Design review: a minibinder against a gamma carbonic anhydrase family protein

Target, a gamma carbonic anhydrase family protein: MPIVSIEVNGKVKTPKIDPTSWVSEAVTVIGDVTIGPENVLYQGVIIRGDFAKVEIGARNVFQDACIINTAEGFGTTIGDNNLIGFGAIVHGATVKNNTVIGIQSVLMITVIVENDSMVGATSFVGMGKKVPAGKKWIGRELKGENTQGKMWEAGRQSWRKMGLAMKDQKQNP

Starting binder, 77 residues: GVDVDAAIDKYFGPVFNRAVKDALKTPEGRARLRKEFVRDLLEAQDLFEELYKESENDPARKKGLQDLLDIVKDLRQ

Modelled complex:
């Protein structure tokens, strides 16, 4: 599991990961990254806190190959109980709580995804856009209400339970 | 004027995928990306100002937002 320290302005920034989180052996975490409790990070996830901070709260699911990135001046914050779908890119954005970021979607710098909202698969949320609480964003535009909250919650719980079961297996520190 | 191509490289470059890289090989693709970038910046001015006010205790973020707002100002002239 590559945990990579970097030096920024003479200071060493090393990822800090809560020991209750599961981080697959095939995950890379770089730089100024804080990961809270009970997260599950599946294979191929890359988290880069090299240009700015990444702060991740609790109980999130990061599906395979998603990328959490930053830009100079624009860190990424992910709150609690979110599902970040396969191959999604979160680039200098803020994701609040209880959201779904769909498979292969892209969130650009300064994007804000509010509580209980969702971004559909293959969507692109451009710089400066906001997905208001409880709404859904499909493709390139805001749509109506996110009416699938209970189904998404069941899905998040299932993926998190599976990931934490994998954590109980032996793996390198 | 503002160097839109440099701004695109700074803010979008790290996440360019193969399709974007292919589009950048033609003048038409570059023009389309530039147009979309400019549109997004101009439409986001109010959000950038709001975030700027919220960034008093984060100098790097405040500076990043000021840089974006400066680009918006130049684009509107």

The site consists mostly of target loops, with some adjoining strand. Binder Tyr11 and Phe12 in helix 1, with Val15 in the following loop, cover target Phe74, His91, Met108 and Ile109. Binder helix 3 lies along target Thr110, Met127 and Gly128 and forms salt bridges to Lys129 and Arg140, while helix 4 rests on target Phe74. All structures and effects described here are predicted, and none is measured.

Each candidate is built on and compared with the parent sequence, meaning the best design up to that point.

Candidate 1. When F37A/E43R is applied, contact with the target should weaken sharply. In binder helix 3, Phe37 lies against target Met127 and Glu43 pairs with target Lys129. Alanine removes the ring, and arginine puts a positive charge where the lysine had a negative partner. Either could be costly, but the edited binder cannot be placed reliably, so both explanations are inferences. The starting sequence remains the parent.

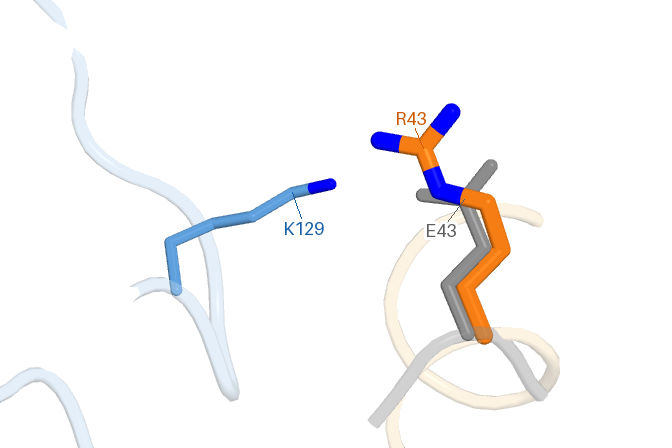
E43R beside target Lys129, with the old side chain in gray, the new one in orange and the target residue in blue. These views use one predicted model apiece and draw its polar contacts as dashes; only those that persist from model to model count as bonds in the text.

Candidate 2. Edit F16P is predicted to outperform the parent sequence by a wide margin. Phe16, in the binder loop after helix 1, has no consistent partner, whereas proline sits against target strand residues Ile67 and Ile89. Binder Tyr11 also gains target Met127, and binder Asn17 gains target Val106. Proline's compact ring and restricted backbone probably shape the loop to fit this hydrophobic surface. F16P is carried forward.

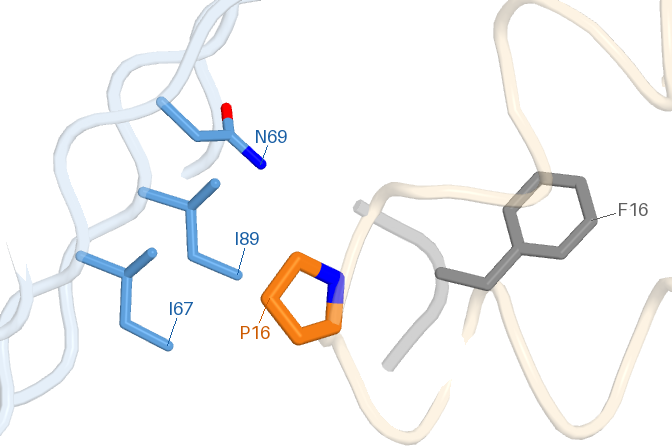
F16P with target Ile67, Asn69 and Ile89, the old binder overlaid on the new pose.

Candidate 3. Were the binder to take on E36D/F48Y, the expected result would be better binding. Both positions are in helix 3. The shorter Asp36 keeps the salt bridge to target Arg140. Tyr48 still lies on target Thr110, exchanges target Met127 for Gly128, and adds a hydrogen bond to the threonine. That bond is a plausible source of the gain, although this candidate cannot separate the two edits. Both are kept.

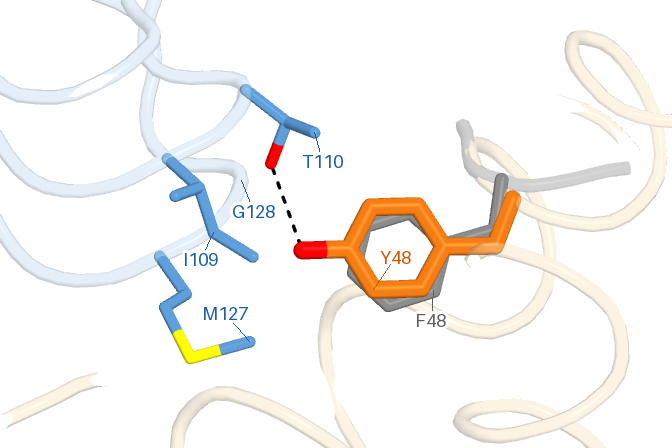
F48Y with target Ile109, Thr110, Met127 and Gly128.

Candidate 4. The predicted affinity conferred by A44M/L68K trails far behind that of the parent sequence. Ala44 in binder helix 3 only grazes target Met127 and Gly128, while Leu68 in helix 4 rests on target Phe74 and Met127. No dependable bound arrangement emerges after the edits. Methionine may crowd the target loop, and lysine may bury a charge against nonpolar side chains. Neither edit is retained.

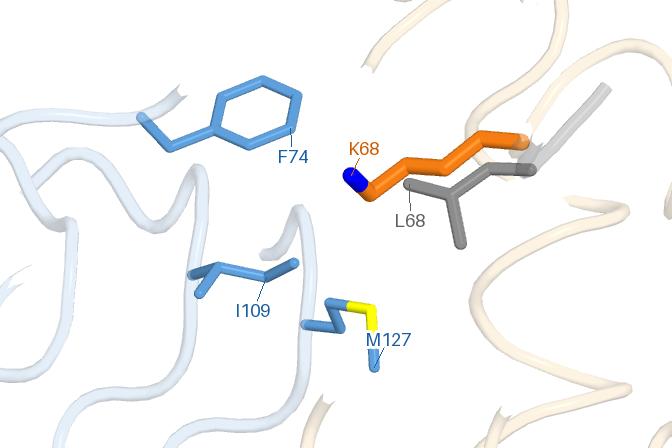
L68K with target Phe74, Ile109 and Met127.

Candidate 5. With R61K/L65F applied, binding should persist essentially unchanged. In binder helix 4, Lys61 only brushes target Gly73, which arginine contacts more fully. Phe65 keeps the leucine's contact with target Phe74 and also reaches Thr110. Elsewhere, binder Tyr11 and Leu41 gain target Met127, but Tyr11 loses target Ala71, Phe74 and its backbone hydrogen bond to His91. The gains and losses may cancel, and the parent sequence stands.

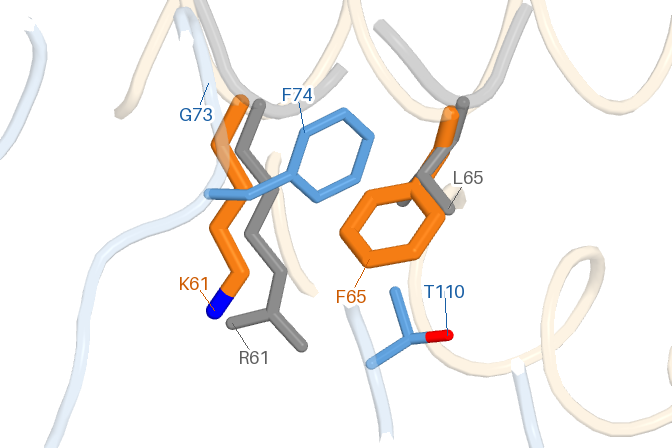
R61K/L65F with target Gly73, Phe74 and Thr110.

Candidate 6. Edit R61N roughly matches the parent sequence in predicted binding. Binder Arg61 leans on target Gly73, and asparagine instead forms a hydrogen bond to that glycine's backbone. One modest contact seems to replace another, perhaps because water competes for the same polar groups. The edit is not adopted.

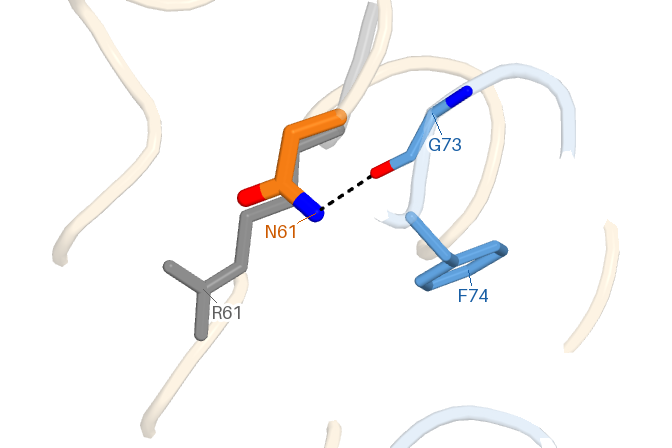
R61N with target Gly73 and Phe74.

Candidate 7. Were the binder to adopt V20I/D36T, modelled binding would improve. Val20 in binder helix 2 scarcely reaches target Phe124, while the larger isoleucine settles against it. Binder Thr36 meets the same ring and replaces the salt bridge to target Arg140 with a hydrogen bond. Binder Tyr11 loses its contacts with target Ala71, Phe74 and His91. Better nonpolar cover of Phe124 probably outweighs those losses, though neither edit can be credited alone. Both enter the parent sequence.

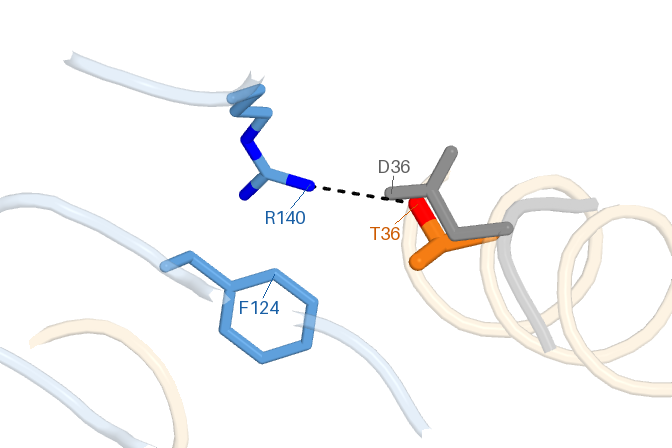
D36T with target Phe124 and Arg140.

Candidate 8. The computed affinity with I20Y/R61T falls far below that of the parent sequence. Binder Tyr20 keeps target Phe124 and reaches Val106, which binder Asn17 no longer touches. Binder Thr61 turns a marginal contact with target Gly73 into a hydrogen bond to its backbone. These contacts do not readily explain so large a drop, although the bulky tyrosine may disturb the loop around Asn17. Both edits are dropped.

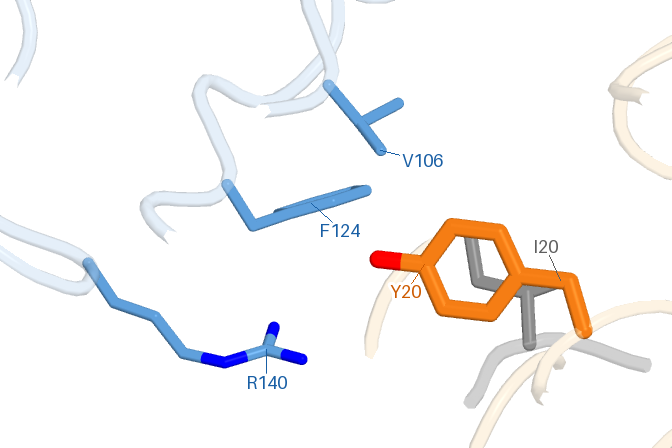
I20Y with target Val106, Phe124 and Arg140.

Candidate 9. When Y48F is applied, the hold on the target should weaken. Binder Phe48 still covers target Thr110 and Met127 and adds Gly128, but without a hydroxyl it cannot hydrogen-bond to Thr110. This single edit suggests that the bond is useful in the present parent sequence, and it supports a role for tyrosine in candidate 3. Tyr48 stays.

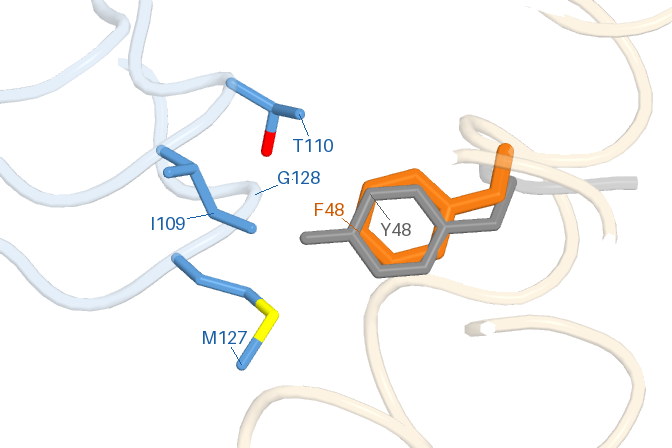
Y48F with target Ile109, Thr110, Met127 and Gly128.

Candidate 10. Edit A44G outperforms the parent sequence in the prediction. Binder Ala44 skims target Met127 and Gly128, and glycine skims only Gly128, so direct contact does not explain the gain. Losing the methyl group may let helix 3 settle differently, since binder Asp40 now meets target Met127, as does binder Tyr11. There are apparent costs: binder Val15 leaves target Ile89, binder Tyr48 loses its hydrogen bond to target Thr110, and binder Arg39 approaches the similarly charged target Lys129. A44G is carried forward.

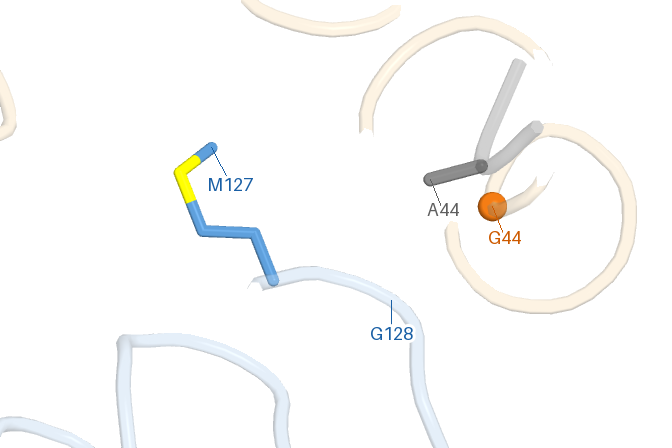
A44G with target Met127 and Gly128.

Candidate 11. Were the binder to take on Y48L, little change in binding would be expected. Leucine keeps target Thr110 and Gly128 but gives up Met127. Binder Phe12 picks up that methionine as binder Asp40 leaves it. Target Lys129 gains contact with binder Asp40 and Leu47 and is no longer near binder Arg39. With the tyrosine's hydrogen bond already absent, a smaller hydrophobic side chain seems sufficient. The parent sequence is unchanged.

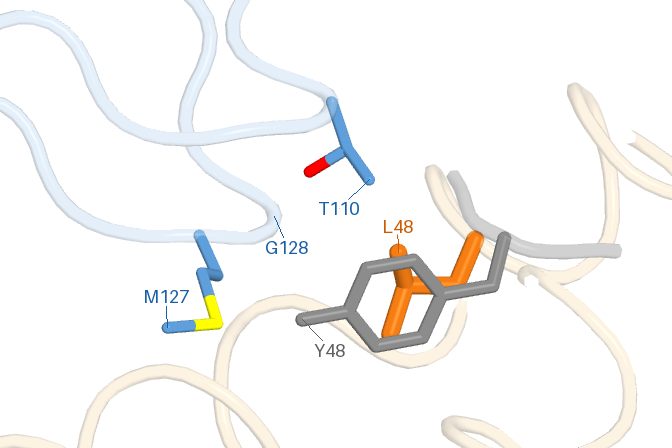
Y48L with target Thr110, Met127 and Gly128.

Candidate 12. The modelled affinity conferred by F12M/G44Y is much lower than that of the parent sequence. Binder Met12 keeps target Met108 but loses Phe124, as does binder Thr36. Tyr44 presses on target Gly128, which glycine hardly touches. Binder Tyr11 moves from target Met127 to Phe74, and a new salt bridge from binder Lys10 to target Glu72 does not compensate. Bulk at position 44 may displace the helix, as suspected in candidate 4, but uncovering Phe124 could matter as much. Neither edit is kept.

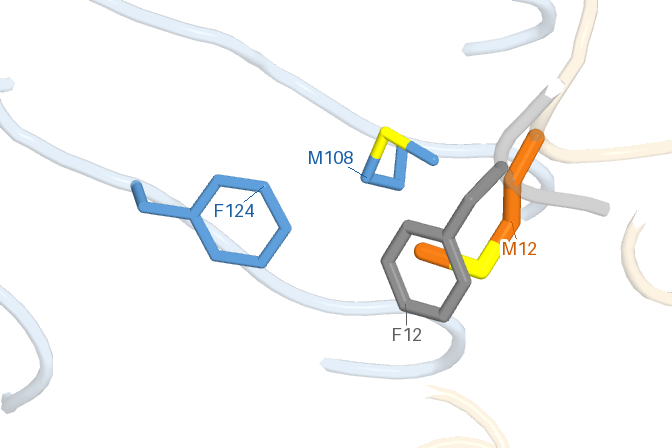
F12M with target Met108 and Phe124.

Candidate 13. With D40E in place, binding should weaken. Asp40 in binder helix 3 lies against target Gly126 and Met127 and forms a salt bridge with Lys129. Glutamate retains the first two contacts but trades the bridge for a hydrogen bond to the Met127 backbone. Binder Phe12 and Thr36 both lose target Phe124, while binder Lys10 and Tyr11 shift as in candidate 12. Since the charge is the same, the extra length is the likely problem. Asp40 stays.

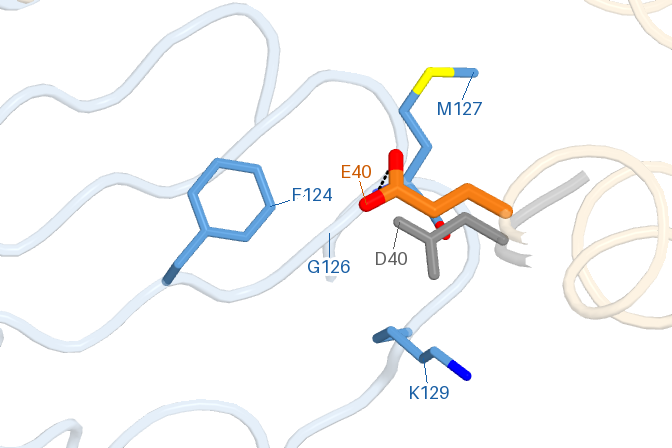
D40E with target Phe124, Gly126, Met127 and Lys129.

Candidate 14. Edit Y48F, now made alongside Gly44, is predicted to stand about level with the parent sequence. Either ring covers target Thr110, Met127 and Gly128, and binder Phe12 replaces binder Asp40 against Met127. Unlike in candidate 9, there is no hydrogen bond to lose, which probably explains why the same edit fares differently. The parent sequence keeps Tyr48.

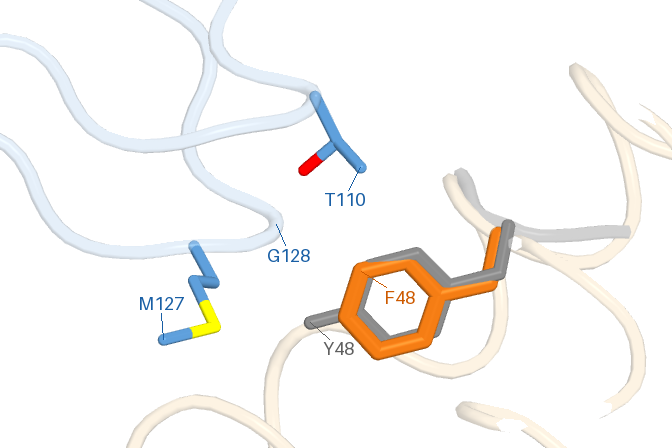
Y48F with target Thr110, Met127 and Gly128.

Candidate 15. Were the binder to carry D40F, the predicted result would be weaker binding. Phenylalanine keeps target Gly126 and Met127 and adds Phe124, but cannot form a salt bridge with Lys129. Binder Phe12 loses target Phe124, and binder Asn17 loses target Val106. Binder Tyr11 exchanges target Met127 for Phe74 and a backbone hydrogen bond to His91. Together with candidate 13, this suggests that a short acid serves the lysine without unsettling other contacts. The edit is discarded.

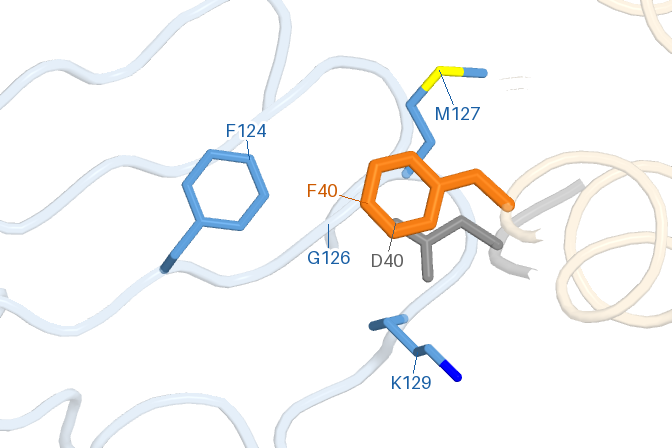
D40F with target Phe124, Gly126, Met127 and Lys129.

Candidate 16. The expected affinity with L47Y trails that of the parent sequence. Leu47 in binder helix 3 rests on target Gly128 and Lys130. Tyrosine keeps both, reaches target Thr110 and hydrogen-bonds to its backbone, but neighbouring binder Tyr48 loses target Met127. The adjacent rings may compete for room, at a cost the new bond does not repay. Leu47 is retained.

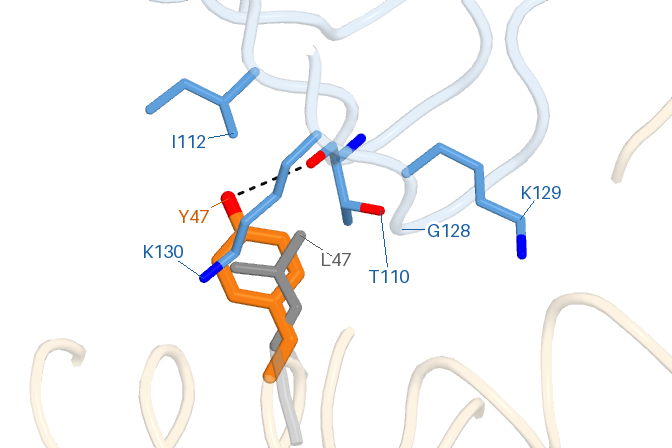
L47Y with target Thr110, Ile112, Gly128, Lys129 and Lys130.

The best design overall is candidate 10, which differs from the start by F16P/V20I/E36T/A44G/F48Y. It has a confidently modelled interface and is predicted to bind far better than the starting binder.

Final sequence: GVDVDAAIDKYFGPVPNRAIKDALKTPEGRARLRKTFVRDLLEGQDLYEELYKESENDPARKKGLQDLLDIVKDLRQ

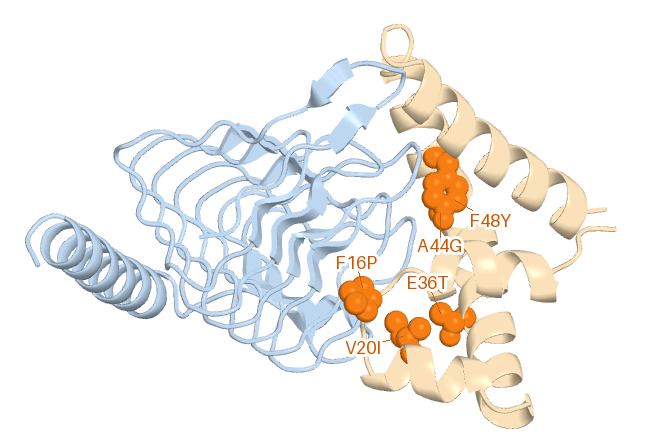
The whole final complex, with the target in pale blue, the binder in pale orange and the side chains that differ from the start as orange spheres.

The predictions favor close nonpolar cover of this target, supported by a few acidic residues. Proline at binder position 16, against target Ile67 and Ile89, gives the largest predicted gain. Nearby, binder Tyr11, Phe12 and Val15 cover target His91, Met108 and Ile109. Target Phe124 appears best served by binder Phe12 and Thr36. Binder Ile20 is favored jointly with Thr36, although it is not a steady contact in the final model. Binder Phe37 on target Met127, and binder Leu65 and Leu68 on target Phe74, extend the hydrophobic face.

Along binder helix 3, the predictions favor aspartate at 40, glycine at 44 and leucine at 47. Binder Asp40 and Glu43 pair with target Lys129, and binder Glu50 with target Lys130. Tyrosine is preferred at 48 while it can hydrogen-bond to target Thr110; with Gly44 present, phenylalanine or leucine does about as well. In helix 4, position 61 tolerates asparagine.

The predictions argue against a longer or aromatic residue at binder position 40 and against tyrosine at 47. On the less certain evidence of paired edits, they also discourage bulk at 20 or 44, removing the rings at 12 or 37, and placing positive charge at 43 or 68.